# Side-chain requirements of a nanobody directed at an FHA domain-containing protein

The target is an FHA domain-containing protein from unclassified Acidobacteriota, or possibly one domain of it: MTITITVTKGGPSSPLVYQLTQARTSIGRAGGGADIEIDDPQVSALHCAVGVTQDMVRLCDLDSANGTYLNGERVEAAELEHLTEFCLGSTWLVVTIVPKHFNVSENSI

The starting binder is a nanobody (VHH) of 121 residues: QVQLVESGGGSVQAGGSLRLSCAASGVTSSISNMGWFRQAPGKQREFVAAIVLSLGETYYADSVKGRFTITRDNAKNTMYLQMDSLKPEDTAVYYCNAEAKLSGGGFADYWGQGTQVTVSS

Structure prediction before any mutation:
């Protein structure tokens, strides 16, 4: 799977895109030590994490002060699907999940 | 109102070990995570390690993975950083940090005074 996180704050302008390369990726406020840094004062230093296995992408809240929101509802954990949106503070994030066989090139399986 | 006190810094030769401690006091039940940051002369402060207290989950900067271990004493409000296989580039002032939830929402950060770690070649 090829997994990306797209970070958009307050709209689609100036999105930041992160390709996930490790089994567990933390997301949090800039300067707080997370792998993906969000410039949002309402986001906890270690706000949530995305776990990746061979066949699943899972979002887990890391005991954040303001919560992790999926479809407008606060979650402790959720499985993510392609194009799932989630919200931390005032920041919107979108996950994209592309199976290897959809990355068709001369080098794809 | 959280107070943090670091200890355990010092000088060691490359390849050696040190163990840092951070004792928290005050309104410690509000703390959601604790961690270590470091700052070398002329550099920006950088993340070293953190632990999410309720979950026991730990996070490390790439530069210290496999060499440093963060732990917490469940009976005390004390966090530790075991530093093994130390390198001269680990030389810095190490700061303890705690992030605490506020009752009205949001959070506050608390910092210790720092402890010097010096690793000589």
């Amino acid at each position: 799977m090829t997994i990306t996180i797209t970070v958009t704050k307050g709209g689609p302008s100036s999105p930041l895109v992160y390709q996930l390369t490790q089994a567990r990726t933390s997301i949090g406020r800039a300067g707080g030590g997370a792998d993906i840094e969000i410039d949002d004062p309402q986001v906890s230093a270690l706000h949530c994490a995305v776990g990746v296995t061979q066949d699943m992408v899972r979002l887990c809240d890391l005991d954040s002060a303001n919560g992790t929101y999926l479809n407008g509802e606060r979650v402790e954990a959720a499985e993510l699907e392609h194009l799932t949106e989630f919200c931390l503070g005032s920041t919107w994030l979108v996950v994209t999940i592309v199976p290897k066989h959809f990355n068709v090139s001369e080098n794809s399986i | 109102q959280v107070q943090l006190v670091e200890s355990g810094g010092g000088s060691v030769q490359a390849g050696g070990s040190l163990r840092l401690s951070c004792a928290a006091s005050g309104v410690t039940s509000s703390i959601s995570n604790m961690g270590w940051f470091r700052q070398a002369p002329g550099k920006q402060r950088e993340f070293v390690a953190a632990i999410v207290l309720s979950l026991g989950e730990t996070y490390y900067a790439d530069s210290v993975k496999g060499r440093f271990t963060i732990t917490r004493d469940n009976a005390k409000n004390t966090m530790y950083l075991q530093m093994d296989s130390l390198k001269p580039e680990d030389t810095a002032v190490y700061y303890c940090n705690a992030e605490a939830k506020l009752s009205g929402g949001g959070f506050a950060d608390y910092w210790g005074q720092g402890t010097q770690v010096t690793v000589s070649s």

Residues are numbered sequentially along each chain, not by an antibody scheme. All structures and binding effects described here are predicted by computation, and none is measured in the laboratory.

The site on the target comprises strand residues R24, S26, R29 and D61 and the loop segments G31–G33, P41–L46 and L62–N66. In the starting complex, the binder's CDR2 lies against target R24, S26, L46, L62 and D63, while its CDR3 meets R29, V43–A45, D63, A65 and N66. Binder framework residues F37 and F47 rest on target G32 and G33, respectively. Each design is made from, and compared with, the best one so far, called the reference. Substitutions are always in the binder.

## 1. Y59F

The complex formed by the target and the binder bearing Y59F is predicted to be tighter than the starting complex. In CDR2, Y59 lies against target R24, S26 and L62. Phenylalanine keeps these contacts and adds target L46, which suggests that a ring without the hydroxyl better suits the two leucines. This design becomes the reference.

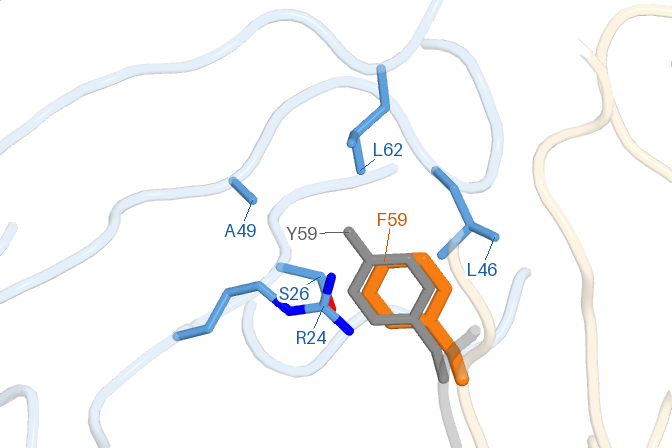
Y59F, with the old side chain in gray, the new one in orange, and target R24, S26, L46, A49 and L62 in blue. Throughout, dashed lines are the polar contacts of just the one model drawn; some don't hold up in repeat predictions, and the text doesn't count them.

## 2. E99R and G105P

Predicted binding strength for the variant with E99R and G105P, both in CDR3, is far lower than for the reference. Binder E99 forms a salt bridge with target R29, touches S44 and hydrogen-bonds to the A45 backbone, whereas binder G105 only grazes target N66. The variant cannot be placed reliably on the target. Repulsion between arginines is a plausible cause, but proline may also distort the loop, and this design does not separate the two.

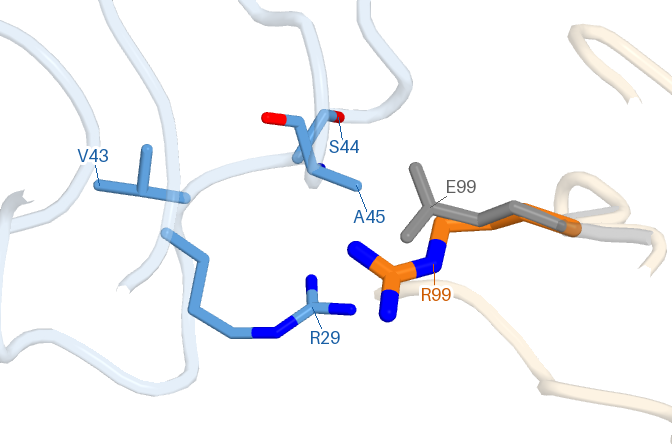
E99R laid onto the reference pose, with target R29, V43, S44 and A45.

## 3. S32H

Binding after S32H is expected to be weaker. In CDR1, S32 makes only marginal contact with target D63, while histidine hydrogen-bonds to that residue's backbone. The added bond does not explain the decline, though accommodating a larger side chain may cost more than the bond returns. Serine is retained.

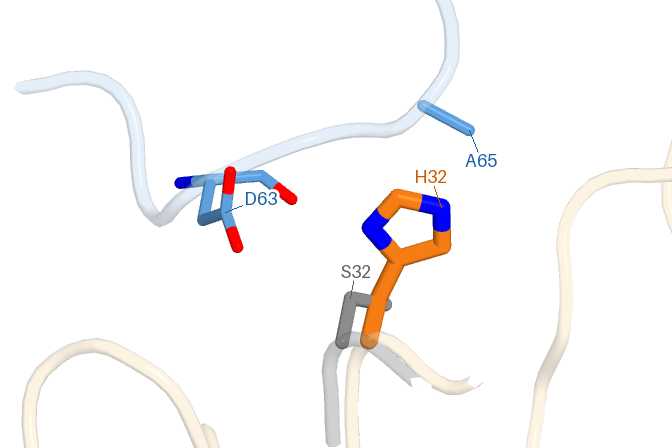
S32H beside target D63 and A65.

## 4. S54K

With S54K, the modelled complex is likely tighter than the reference complex. The CDR2 serine hydrogen-bonds to target D63, and lysine instead lies against that residue. No salt bridge appears, but a positive charge near the aspartate may offer a more diffuse attraction. S54K joins Y59F in the reference.

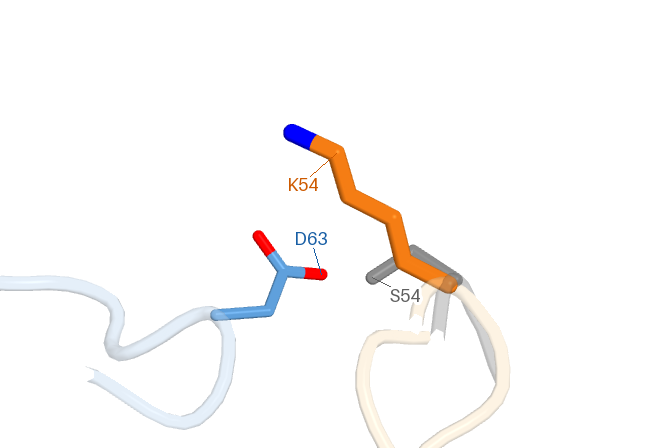
S54K next to target D63.

## 5. G106S

Computed binding strength for the G106S variant seems level with the reference. The backbone of this CDR3 glycine hydrogen-bonds to target N66, whereas serine has no lasting contact.

Elsewhere, binder N33 gains contact with target L46, binder F59 trades target L46 for A49, and binder K65 hydrogen-bonds to target Q22. Binder K101 and F107 lose their packing against target D63 and R29, respectively. These gains and losses may cancel, and the substitution is not carried forward.

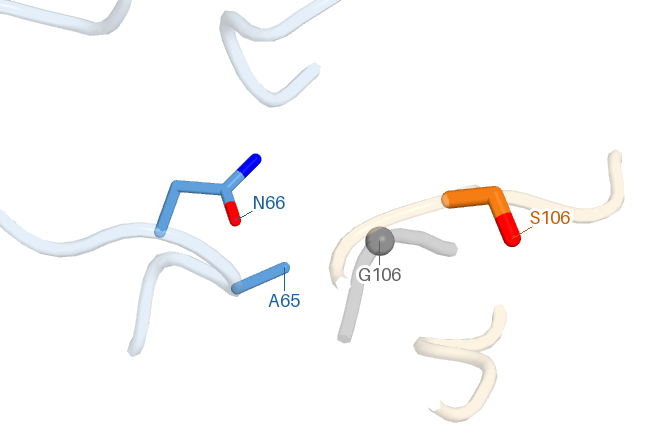
G106S with target A65 and N66.

## 6. F59L

Binding after F59L is predicted to be much weaker. The CDR2 phenylalanine spans target R24, S26, L46 and L62, and with leucine no dependable binding arrangement emerges. Hydrophobicity alone therefore appears insufficient: a broad, flat ring probably covers this patch in a way that a smaller, branched side chain cannot. F59 stays.

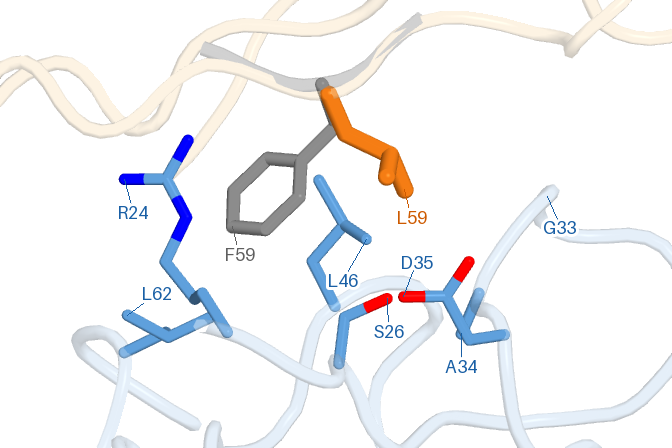
F59L among target residues including R24, S26, L46 and L62.

## 7. S32N

The binder bearing S32N is expected to form a looser complex than the reference does. Where the CDR1 serine scarcely reaches target D63, asparagine hydrogen-bonds to its backbone, and binder E99 gains a hydrogen bond to target S44. As with histidine, the new contacts do not account for the result, and the substitution is dropped.

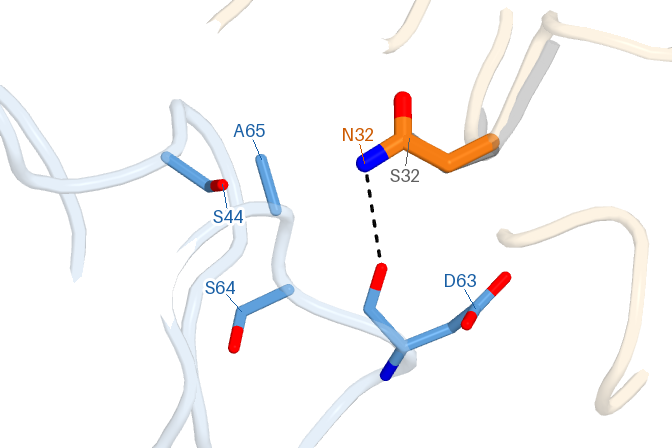
S32N with target S44, D63, S64 and A65.

## 8. S32D

Modelled binding strength for the S32D variant is far lower than for the reference. The serine's slight contact with target D63 gives way to a complex of uncertain geometry. Aspartate is close to asparagine in size but fares worse, so repulsion from target D63 plausibly adds to the cost of replacing serine. The reference is unchanged.

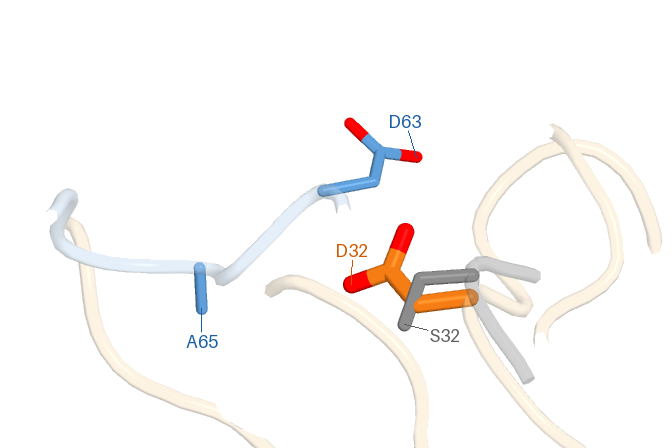
S32D near target D63 and A65.

## 9. E57N

Binding after E57N is computed to be weaker. In CDR2, E57 forms a salt bridge with target R24, while the shorter, neutral asparagine merely brushes R24 and L62. The position probably needs the charge of glutamate, its reach, or both, and E57 is kept.

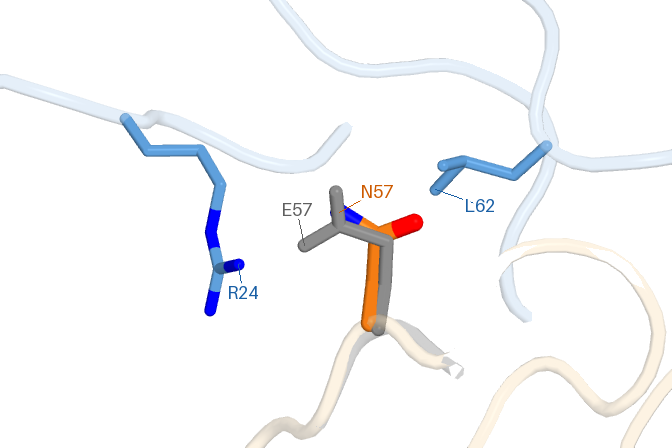
E57N with target R24 and L62.

## 10. E99K

The predicted complex with E99K is far looser than with the reference. The CDR3 glutamate pairs with target R29 and hydrogen-bonds to the A45 backbone, but the lysine variant has no well-defined position on the target. Reversing the charge presumably turns attraction to R29 into repulsion. This suggests that E99R could have been enough to impair design 2, without clearing G105P. Glutamate remains.

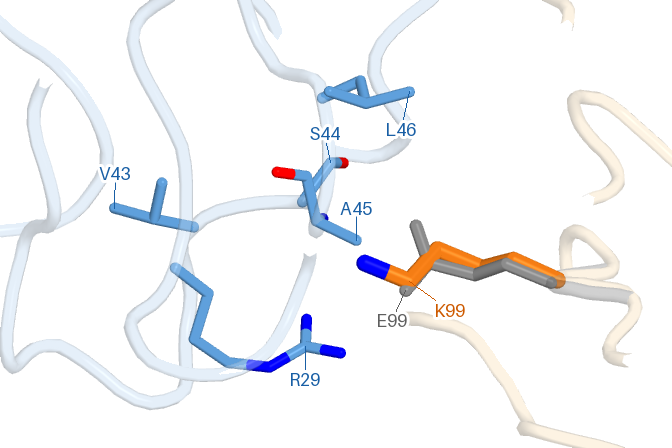
E99K laid onto the reference pose, with target R29 and V43–L46.

## 11. T58W

Binding strength for the T58W variant is predicted to be lower than for the reference. In CDR2, T58 hydrogen-bonds to target R24 through its own backbone, and tryptophan holds no persistent contact with the target. Because the lost bond belongs to the main chain, the bulky ring may act indirectly by shifting this part of CDR2. Threonine is retained.

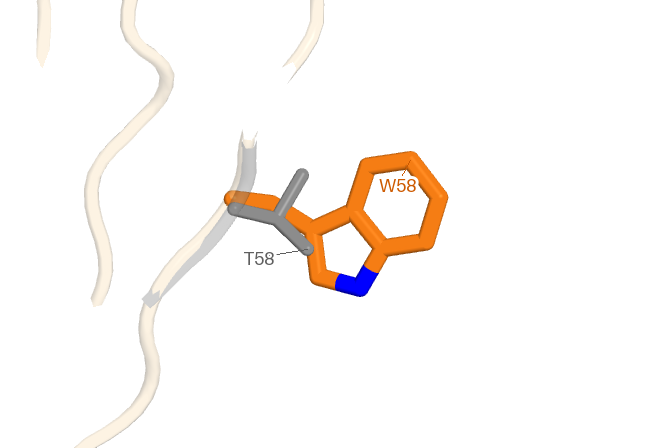
T58W, with no target residue near enough to be drawn.

## 12. K101R

Predicted binding after K101R is about the same. In CDR3, K101 lies against target D63 and A65 and forms a salt bridge with D63. Arginine preserves the bridge and the A65 contact and adds hydrogen bonds to the target backbone at D63 and S64, while binder E99 gains one to target S44. However, the arginine also sits close to target R74, whose like charge may offset these gains. The reference keeps lysine.

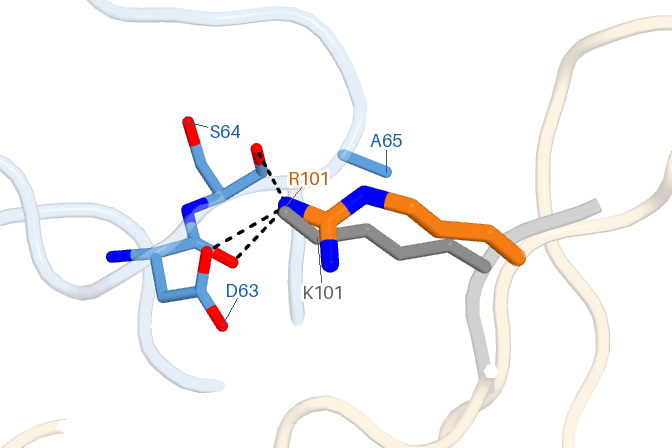
K101R against target D63, S64 and A65.

## 13. G105A

The modelled complex bearing G105A is likely no different in strength from the reference. Glycine and alanine both make only glancing contact with target N66, so this CDR3 position seems to accept a methyl group without profiting from it. The substitution is not adopted.

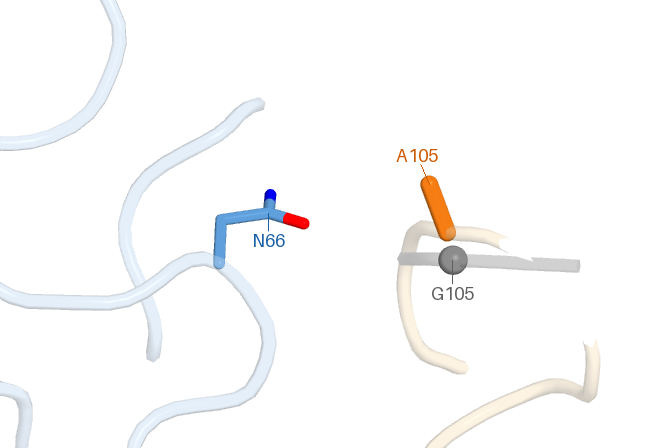
G105A beside target N66.

## 14. K101Y

Computed binding strength for the K101Y variant is far lower than for the reference. Tyrosine keeps the lysine's packing against target D63 and A65, adds S64 and hydrogen-bonds to the D63 backbone. The backbone of binder G105 also gains a hydrogen bond to target N66. The salt bridge to D63, however, is lost. Since arginine keeps that bridge and is tolerated, positive charge appears to matter more here than added contact. K101 stays.

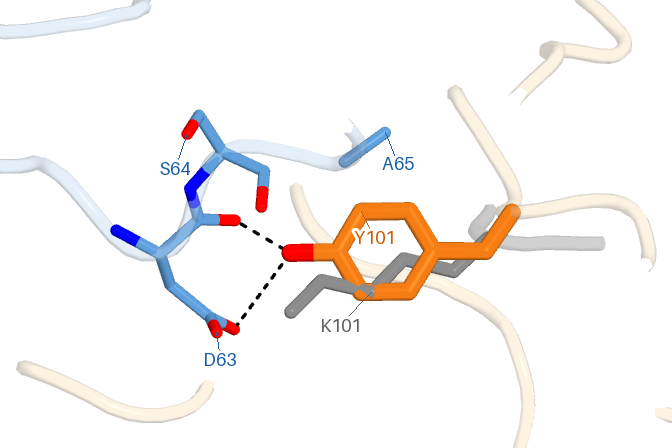
K101Y with target D63, S64 and A65.

## 15. S32T and D109H

Binding after S32T in CDR1 and D109H in CDR3 is expected to be weaker. Threonine, like serine, hardly meets target D63, while histidine reduces the aspartate's salt bridge with target R29 to a hydrogen bond. The lost charge pair is a plausible cause, but the other replacements of binder S32 are also unfavorable, so either substitution may contribute. Neither is kept.

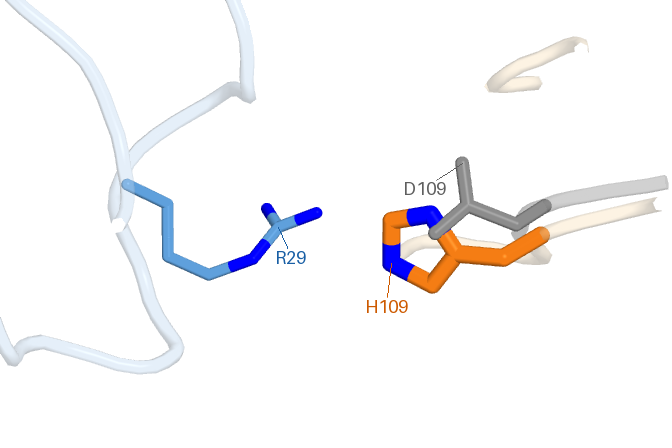
D109H next to target R29.

## 16. F59T and E99M

The binder bearing F59T and E99M is predicted to form a far looser complex than the reference does. Threonine removes the CDR2 ring that covers target R24, S26, L46 and L62, and methionine removes the CDR3 carboxylate that engages target R29 and the A45 backbone. The variant's placement is too uncertain to assign new contacts. Both losses may matter, in unknown proportion, and the reference stands.

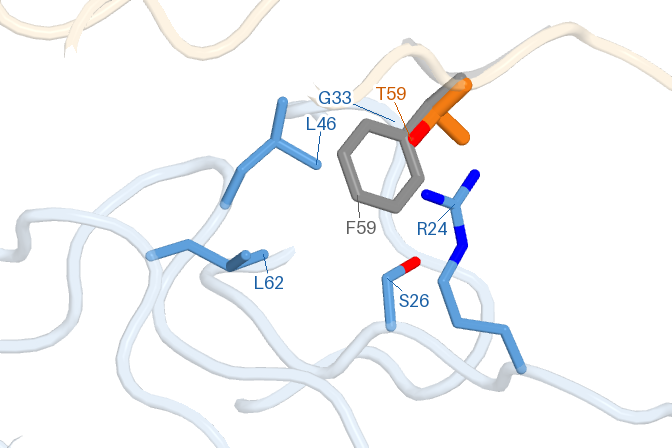
F59T laid onto the reference pose, with target R24, S26, G33, L46 and L62.

## 17. V52I and F107P

Modelled binding strength for the variant with V52I and F107P is higher than for the reference. In the reference CDR2, V52 touches only target L62, and the larger isoleucine reaches L46 as well. In CDR3, F107 lies against target R29, Q42, V43, S44 and A65, of which proline retains Q42, S44 and A65. Isoleucine may fill the leucine patch better, and proline may stiffen the loop, but neither can be credited alone. Both are carried forward.

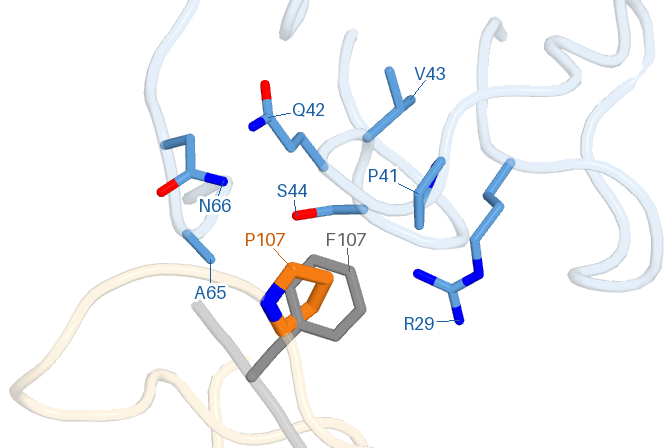
F107P with target R29, P41–S44, A65 and N66.

## The final design and what the target favors

The best design combines V52I, S54K, Y59F and F107P, and is predicted to bind far more strongly than the starting nanobody. Its modelled interface is well defined.

Its sequence is: QVQLVESGGGSVQAGGSLRLSCAASGVTSSISNMGWFRQAPGKQREFVAAIILKLGETFYADSVKGRFTITRDNAKNTMYLQMDSLKPEDTAVYYCNAEAKLSGGGPADYWGQGTQVTVSS

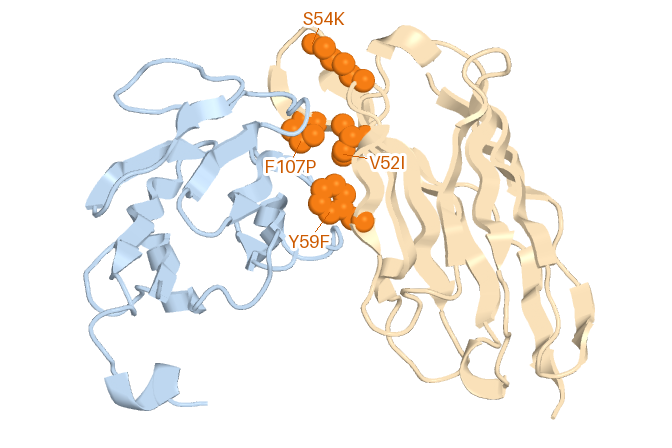
The whole final complex, with the target in pale blue, the binder in pale orange and the side chains that differ from the start as orange spheres.

The predictions favor a binder that complements the target's charges. Acidic side chains at binder positions 99 and 109 pair with target R29, and glutamate at 57 pairs with target R24. Target D63 is best met by positive charge, from lysine or arginine at binder position 101 and lysine at 54.

Over target L46 and L62, the predictions favor nonpolar packing, with phenylalanine at binder position 59 preferred to tyrosine and strongly preferred to leucine. Binder I52 and L55 complete this patch, F37 and F47 cover the target's glycine loop, and P107 rests on target Q42, S44 and A65. The evidence supports I52 and P107 only as a pair.

The same predictions argue against a positive charge at binder position 99, loss of charge at 57 or 101, loss of the ring at 59, and tryptophan at 58. Position 32 is best left as serine, and aspartate there is especially unfavorable. Across these designs, extra hydrogen bonds are a poorer guide to predicted binding than matched charges and close nonpolar packing.